# Reading an antibody interface on a bacterial DUF1824 protein

The starting design is an antibody Fv that sits across strands and neighbouring loops of a bacterial DUF1824 family protein. All structures and outcomes here are computed, so experiments might show different effects on binding.

Target sequence: MTETIATRPLSEAERRLAQWMLEQGGPAASSFLEQLACAEATMWRCACGCASFDFKVTGQPVAPPGVGLLGDFMVDEGADSYGVFIYQSDGILSGVEVYGLGGDAPKTLPEPQQLRPLPLGVLG

Starting design: VH: EVQLVESGAEVKKPGSSVKVSCKASGGSFRNYTDSWVRQAPGQGLEWMGGIAPYDGKTNYAQKFQGRVTITADRSTSTVYMELSGLRSEDTAVYYCARAPVADWFAANHLWGRGTLVTVSS VL: QSVLTQPPSASGTPGQRVTISCSGSSSNIGENYVYWYQQLPGTAPKLLIYRDNIRASGVPDRFSGSKSGTSASLAISGLRSEDEADYYCATADSDSDTAVFGGGTKLTVL

Modelled complex:
């Protein structure tokens, strides 16, 4: 069953980053590459204007609430550290979240080469 | 810029309850946890409990189990902490704090200014 | 009683290097990242060090964190009078799914 919601194509930056993050996360994360190939973004936008986005996977329902981490990363460029993670819920690719560490969340996505992977914590 | 805005200071009698609110103003990352952390005068920080608003699950420090209730209203971006059976040793500043969900309750990058609760007869 | 043990005080003179220790157990520091907070008098705590050794935004590079086994350390080099504050370590506890703080260290700059 699929739910009809408004979507947009992933931008080149969004697709490139998501693919790289899933490739870094080992077999469990890599298994979601099939879903990424069929994914668009929802129309959701963070009110803060940050670069976080949601997936809608063709042929799957909208992912339910919840955060099953697939990959967890940092960008540490001098004074502008921030975090990025990619996640699923109930086996459905759900989104990419960016967040600031004491500052605002970034308004543009990092390039993959800026990311440093982190081991998953309590939720991983 | 996101700020956590707490409700105002309160003076309470022993045996009563207090409910402190914490509202996120502005936009925010949506996959977060909220915690309540208190600090008695001259003392250290003490984590009381937290909530994951996306599923409503709560975790409480053992010390407060049975006296503290944390709730969230996602529609208003507000989290609440209610502490019952107040005693003089509950006099403290009560902070709300917000962490990315990936770090559970431990990486609080956003903090309220704190709410002083005074328990006095 | 605090699950994470910190010295209650530390001191140094301007320009010196000071370290603050944080001792825990396998279920907390041993399995989870450590975070450090600075609390200036009369203010809310501020995140200083993220995930063992990453400085939060705006934190000078003279602050650094490290972790080994079940212990963590915050180092402040080039000590300045504005560094006088309380410092707390924190982490998750995998056994209870909670957060825990250290007892805090009052840093005095002489």
């Amino acid at each position: 069953m699929t739910e009809t919601i408004a979507t947009r194509p992933l931008s080149e930056a969004e697709r490139r980053l998501a693919q790289w993050m899933l490739e870094q996360g080992g077999p469990a994360a890599s298994s979601f590459l099939e879903q990424l190939a069929c994914a668009e973004a929802t129309m959701w936008r963070c009110a803060c204007g940050c670069a976080s986005f949601d997936f809608k996977v063709t042929g799957q329902p909208v992912a339910p609430p919840g955060v099953g981490l697939l990959g967890d990363f940092m960008v540490d460029e001098g004074a502008d550290s921030y975090g990025v993670f990619i996640y699923q819920s109930d086996g459905i690719l759900s989104g990419v979240e960016v967040y600031g560490l004491g500052g605002d969340a970034p308004k543009t996505l990092p390039e993959p080469q800026q990311l440093r992977p982190l081991p998953l914590g309590v939720l991983g | 810029e996101v700020q956590l805005v707490e409700s105002g200071a309160e003076v309470k009698k022993p045996g009563s309850s207090v409910k402190v609110s914490c509202k996120a103003s502005g936009g925010s990352f949506r996959n977060y946890t909220d915690s309540w952390v208190r600090q008695a005068p001259g003392q250290g920080l003490e984590w009381m409990g937290g909530i994951a608003p996306y599923d409503g699950k709560t975790n409480y420090a053992q010390k407060f189990q049975g006296r503290v209730t944390i709730t969230a209203d996602r529609s208003t971006s507000t989290v609440y902490m209610e502490l019952s059976g107040l005693r003089s040793e509950d006099t403290a500043v009560y902070y709300c704090a917000r962490a990315p969900v990936a770090d559970w309750f431990a990486a609080n990058h956003l903090w309220g200014r704190g709410t002083l609760v005074t328990v006095s007869s | 009683q605090s699950v994470l043990t910190q010295p209650p005080s530390a001191s140094g003179t301007p320009g010196q290097r000071v370290t603050i220790s944080c001792s825990g157990s396998s279920s907390n520091i041993g399995e989870n990242y450590v975070y450090w907070y600075q609390q200036l008098p009369g203010t809310a705590p501020k995140l200083l060090i993220y995930r063992d050794n990453i400085r939060a935004s705006g934190v000078p590079d003279r602050f650094s964190g490290s972790k080994s086994g079940t212990s963590a350390s915050l180092a402040i080099s080039g000590l300045r009078s504005e560094d006088e504050a309380d410092y707390y370590c924190a982490t998750a506890d995998s056994d209870s799914d909670t957060a825990v703080f250290g007892g805090g260290t009052k840093l005095t700059v002489l």

Residues are numbered sequentially along each chain, without an antibody numbering scheme. In CDR-H1, heavy-chain Arg30 and Asn31 meet a polar patch formed by the target's Asp54, Tyr87 and Glu97. CDR-H3 lies over target residues including Val67, Phe85, Tyr99 and Leu123. Light-chain Tyr50 and CDR-L2 cover the target's Asp72, Met74 and Leu101. Each mutant is made from, and compared with, the best design so far, called the baseline.

## The light-chain loops and CDR-H1

What does light-chain I54V do? Its predicted effect is neutral, and the baseline stays. This CDR-L2 position rests against the target's Met74 with either side chain, so isoleucine's extra carbon seems dispensable.

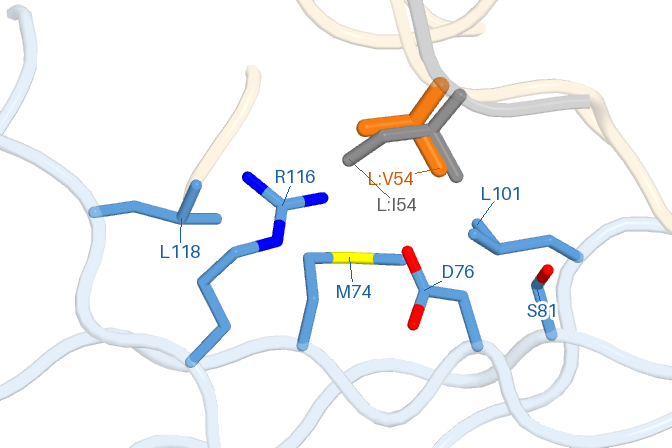
Light-chain I54V near the target's Met74, with the old side chain gray, the new one orange and target residues blue. Throughout, dashed lines are the polar contacts of just the one model drawn; some don't hold up in repeat predictions, and the text doesn't count them.

What if heavy-chain R30H and N31R come together? The predicted effect is again neutral, so neither is kept. His30 retains a hydrogen bond to the target's Tyr87 but gives up the salt bridge to Asp54. Arg31 now pairs with both Asp54 and Glu97, suggesting that this acidic patch can take its positive partner from either position.

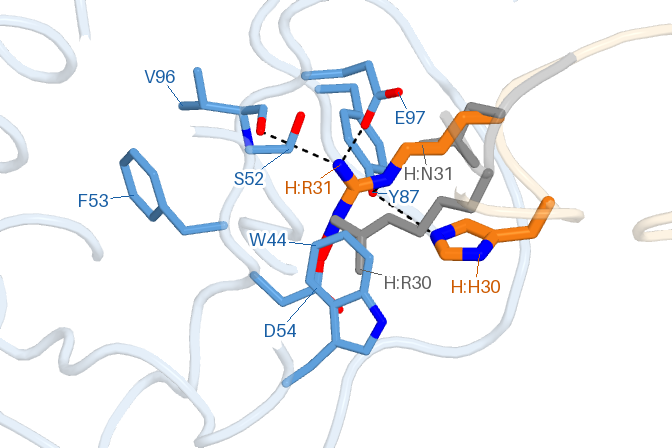
Heavy-chain R30H and N31R beside the target's Asp54, Tyr87 and Glu97.

Does light-chain D97A, in CDR-L3, matter? The prediction hardly moves, and the swap is dropped. Aspartate only grazes the target's Val122 and alanine only grazes Leu123, so there is probably little to gain or lose.

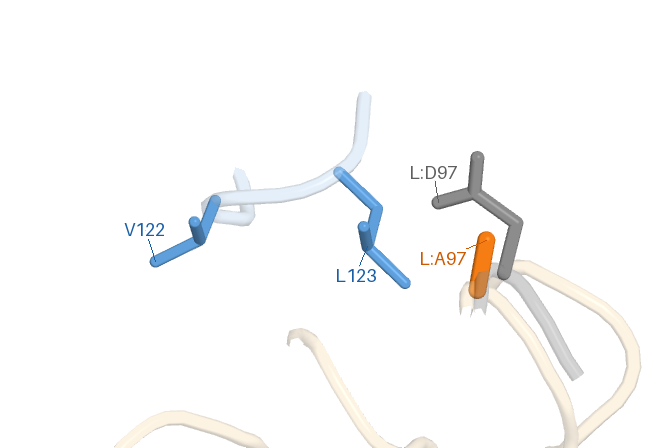
Light-chain D97A near the target's Val122 and Leu123.

## CDR-H3 and the polar patch

How do heavy-chain W104D and H109D fare? The predicted effect is positive, and this mutant becomes the baseline. Heavy-chain position 104 gives up its packing on the target's Val122 and Leu123, while position 109 trades a hydrogen bond to the Gly100 backbone for packing on Leu101. These contacts do not explain the gain, and neither swap can be credited alone.

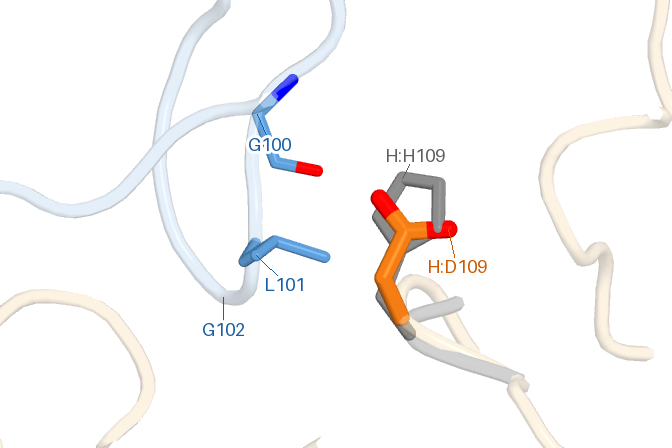
Heavy-chain H109D beside the target's Gly100, Leu101 and Gly102.

What about heavy-chain S28D, R30H and N31P with light-chain D52E? Together they have a strongly negative predicted effect and are discarded. Asp28 settles against the target's Cys46, and the light-chain swap makes no steady contact. His30 offers only hydrogen bonds where arginine forms salt bridges to the target's Asp54 and Glu97, and Pro31 cannot donate asparagine's hydrogen bonds to Tyr87 and Glu97. Weaker pairing with this patch is a likely cause.

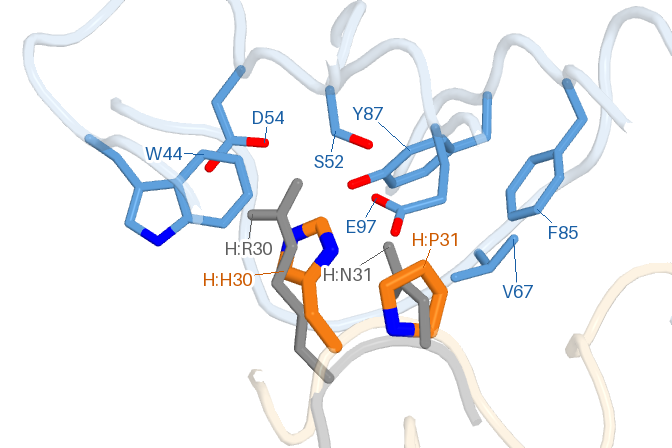
Heavy-chain R30H and N31P facing the target's Asp54, Tyr87 and Glu97.

How does heavy-chain N31Y do alone? The predicted effect is negative, so asparagine stays. Tyrosine packs on the target's Trp44 and hydrogen-bonds to Asp54 and Tyr87, but the hydrogen bond to Glu97 disappears, as does heavy-chain Arg30's salt bridge to it. Asparagine and arginine at position 31 both make polar bonds to Glu97, which may matter more than a ring's extra surface.

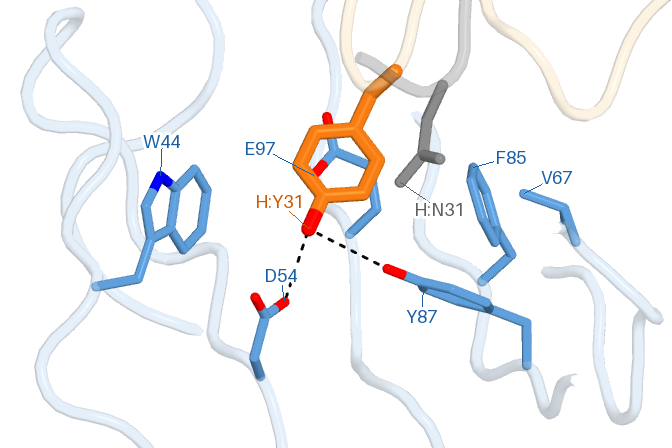
Heavy-chain N31Y among the target's Trp44, Asp54, Tyr87 and Glu97.

## CDR-L2 and CDR-H1

What follows from light-chain I54S and S57K? This pair is negative in the prediction and is set aside. Ser54 hydrogen-bonds to the target's Arg116 but leaves Met74, which both isoleucine and valine cover. Lys57 keeps the backbone-to-backbone bond with the target's Leu101, yet loses serine's other hydrogen bonds to the Ser81 and Leu101 backbones. Either loss could be responsible.

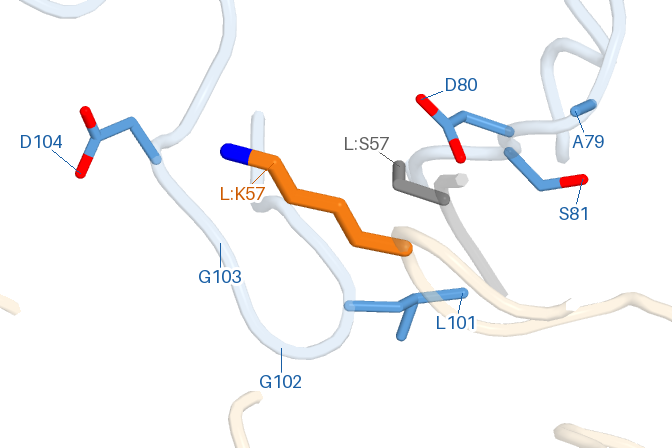
Light-chain S57K near the target's Asp80, Ser81, Leu101 and Gly102.

Can heavy-chain R30L and N31P serve at the polar patch? The predicted effect is strongly negative, and the baseline holds. Leu30 merely brushes the target's Val67, while Pro31 lies against Phe85 and Glu97 without hydrogen bonding. The target's two carboxylates lose their polar partners at these positions, which is probably costly, though proline may also distort the loop.

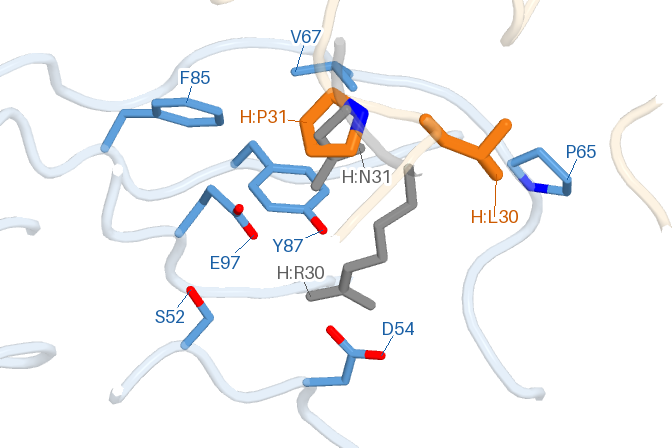
Heavy-chain R30L and N31P near the target's Asp54, Val67, Phe85 and Glu97.

What happens with light-chain Y50E and R51I? A large negative effect is predicted, and both are rejected. In the baseline, Tyr50 packs on the target's Met74 and Leu101 and hydrogen-bonds to Tyr99, while Arg51 pairs with Asp72. The mutant cannot be placed reliably on the target, so its contacts are unknown. Plausibly, adding a negative charge while removing a positive one suits a greasy surface bordered by aspartate poorly.

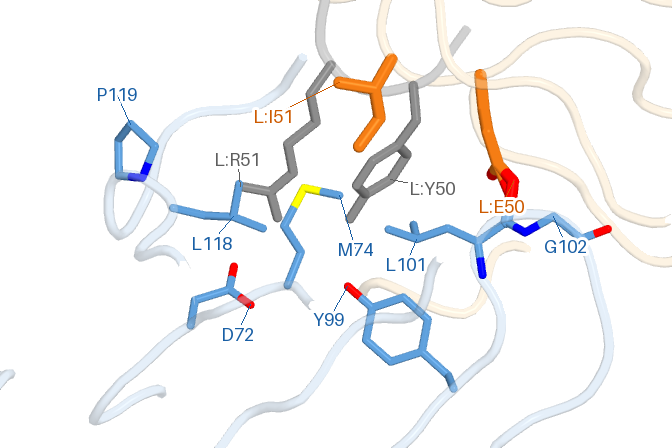
Light-chain Y50E and R51I with the target's Asp72, Met74, Tyr99 and Leu101.

## CDR-H3 and CDR-H2

What does heavy-chain D103N change? Its predicted effect is positive, making it the new baseline. Aspartate barely reaches the target's Tyr99, and asparagine only skims Val67 and Leu123, but the whole pose shifts. Heavy-chain Asn31 gains packing on the target's Val67 and Tyr87, and heavy-chain Val101 moves from Val67 to Tyr99, although heavy-chain Arg30 loses its bridge to Glu97. Removing a charge beside nonpolar residues may permit a better seating.

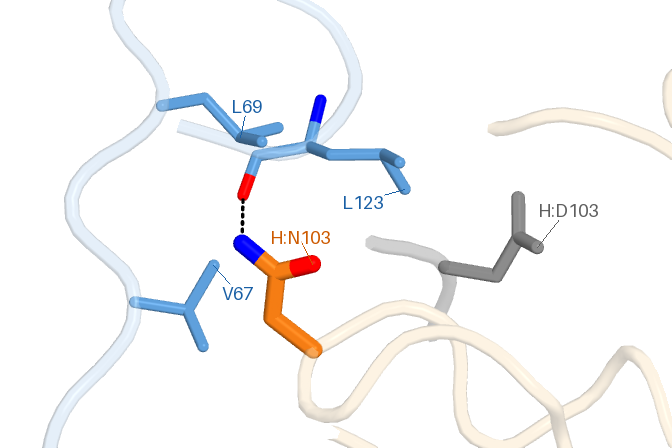
Heavy-chain D103N near the target's Val67 and Leu123, with the old binder laid onto the new pose.

Does heavy-chain Y54S, in CDR-H2, make a difference? The predicted effect is neutral, and the baseline is unchanged. Tyrosine only brushes the target's Pro65, and serine brushes Pro65 and Gly66, so the ring appears to contribute little.

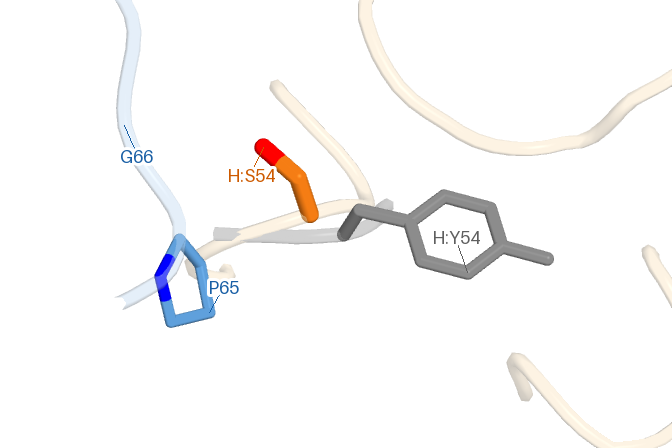
Heavy-chain Y54S beside the target's Pro65 and Gly66.

And if heavy-chain Y54S joins P53I and A102P, plus light-chain N53D? The combination has a positive predicted effect, and all four swaps enter the baseline. Heavy-chain Ser54 and Pro102 now pack on the target's Gly66 and Val67, while position 53 makes no steady contact in either chain. Heavy-chain Arg30 regains its bridge to the target's Glu97, and light-chain Arg51 adds a hydrogen bond to Tyr99. Proline may steady CDR-H3, but all we can say is that Y54S alone is not enough.

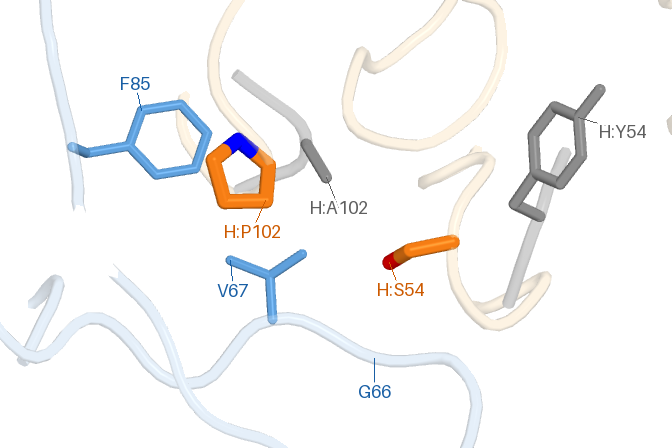
Heavy-chain Y54S and A102P beside the target's Gly66 and Val67.

What comes of heavy-chain S28Q, S54A, V101L and D109N? The net predicted effect is neutral, and none is adopted. Gln28 stays peripheral, Ala54 still meets the target's Gly66, and Leu101 of the heavy chain adds the target's Leu69 to valine's contacts with Phe85 and Tyr99. Asn109 hydrogen-bonds to the target's backbone at Gly100 instead of Gly102. Similar chemistry seems tolerated, though gains and losses could cancel.

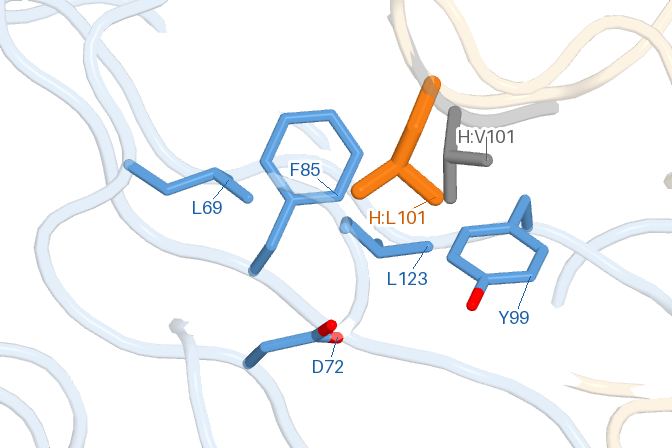
Heavy-chain V101L among the target's Leu69, Phe85 and Tyr99.

## Around the target's Tyr99 and Leu101

How do light-chain Y33S and A56E perform? The predicted effect is strongly negative, so both are left behind. Ser33 loses tyrosine's slight touch on the target's Leu118 and Pro119. Glu56 keeps alanine's contact with the target's Leu101 and adds a hydrogen bond to the Gly102 backbone, but heavy-chain Asp109 comes off Leu101. The two acids may compete at this loop, although the contacts hardly account for so large a drop.

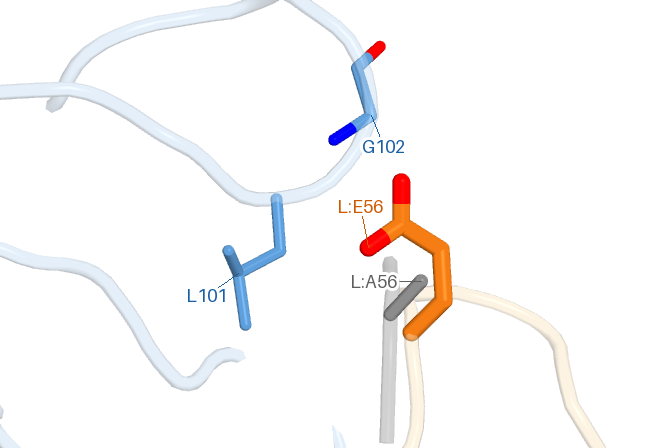
Light-chain A56E beside the target's Leu101 and Gly102.

What about heavy-chain S54D and P100W with light-chain R51N and S57F? This mutant is strongly negative in the prediction and goes no further. No dependable pose emerges to show its contacts. It removes the arginine that pairs with the target's Asp72, puts an acid by Gly66, and places large rings where proline meets Tyr99 and serine meets Leu101. Lost charge pairing and crowding are both possible.

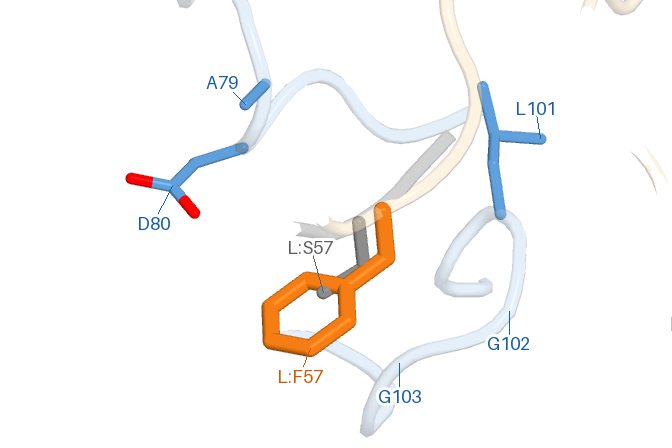
Light-chain S57F near the target's Ala79, Leu101 and Gly102.

What do heavy-chain N103V and light-chain R51M bring? A large negative effect is predicted, leaving the baseline in place. Val103 barely reaches the target's Leu123, on which asparagine now packs. Met51 preserves contact with the target's Leu118 but loses the salt bridge to Asp72 and the hydrogen bond to Tyr99. Every mutant lacking light-chain Arg51 fares badly, which points to its charged tip, though it is never swapped alone.

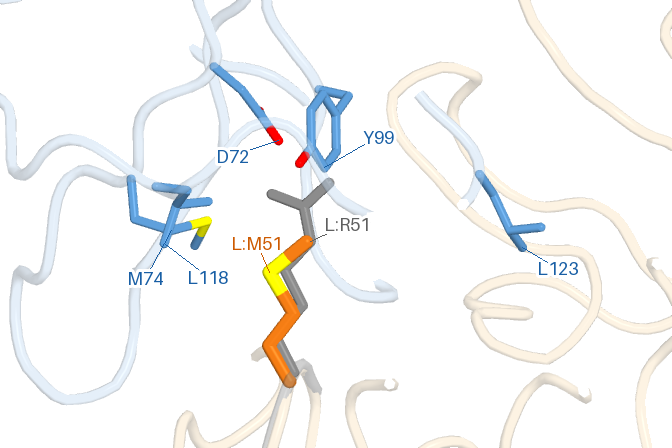
Light-chain R51M near the target's Asp72, Tyr99 and Leu118.

Where do heavy-chain P100G and light-chain R55S lead? Their predicted effect is negative, and neither is retained. Proline's packing on the target's Tyr99 fades to a light touch, and serine loses arginine's contact with Gly78. Heavy-chain Val101 also leaves the target's Phe85, perhaps because glycine loosens CDR-H3.

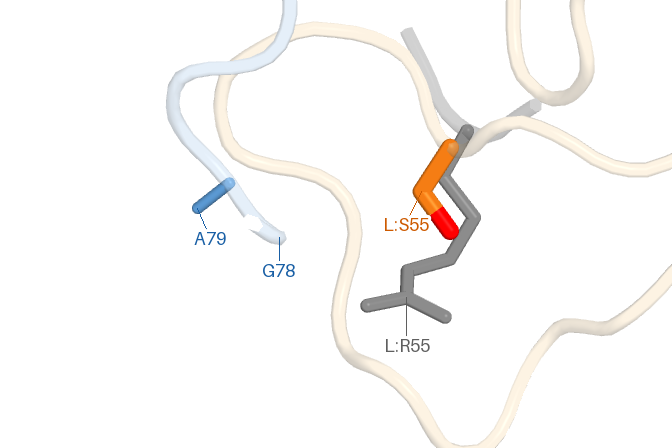
Light-chain R55S beside the target's Gly78 and Ala79.

## The whole interface

The best design carries heavy-chain P53I, Y54S, A102P, D103N, W104D and H109D with light-chain N53D. Its predicted improvement over the start is large, and its interface is modelled with confidence.

Final design: VH: EVQLVESGAEVKKPGSSVKVSCKASGGSFRNYTDSWVRQAPGQGLEWMGGIAISDGKTNYAQKFQGRVTITADRSTSTVYMELSGLRSEDTAVYYCARAPVPNDFAANDLWGRGTLVTVSS VL: QSVLTQPPSASGTPGQRVTISCSGSSSNIGENYVYWYQQLPGTAPKLLIYRDDIRASGVPDRFSGSKSGTSASLAISGLRSEDEADYYCATADSDSDTAVFGGGTKLTVL

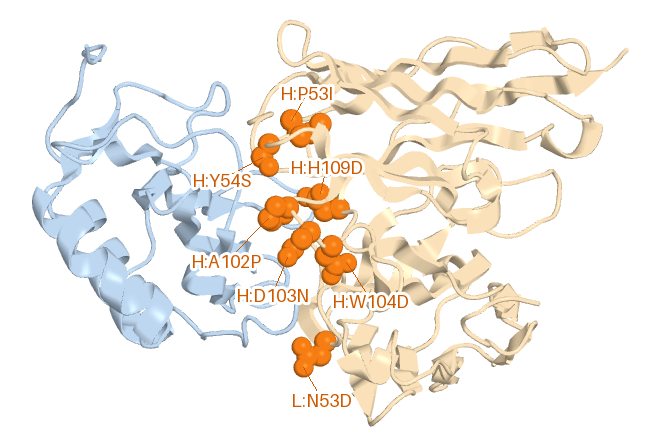
The final complex, with the target pale blue, the binder pale orange and side chains that differ from the start as orange spheres.

The predictions favor a positive partner for each of the target's two acidic sites. Heavy-chain Arg30 serves Asp54 and Glu97, supported by hydrogen bonds from heavy-chain Asn31 to Tyr87 and Glu97. Light-chain Arg51 serves Asp72.

Between these sites, the target's Val67, Phe85 and Tyr99 suit compact nonpolar side chains, here heavy-chain Pro100, Val101 and Pro102, with uncharged Asn103 preferred to aspartate next door. The target's Met74 and Leu101 take an aromatic ring at light-chain 50, with isoleucine or valine at light-chain 54 also covering Met74. The backbone around the target's Leu101 is met by small polar residues, light-chain Ser57 and heavy-chain Asp109.

The predictions argue against tyrosine at heavy-chain 31 and, with less certainty because the swaps come in groups, against proline there, glycine at heavy-chain 100, bulk at light-chain 57 and acids at light-chain 50 or 56. Above all, they favor keeping both acidic sites paired with arginine.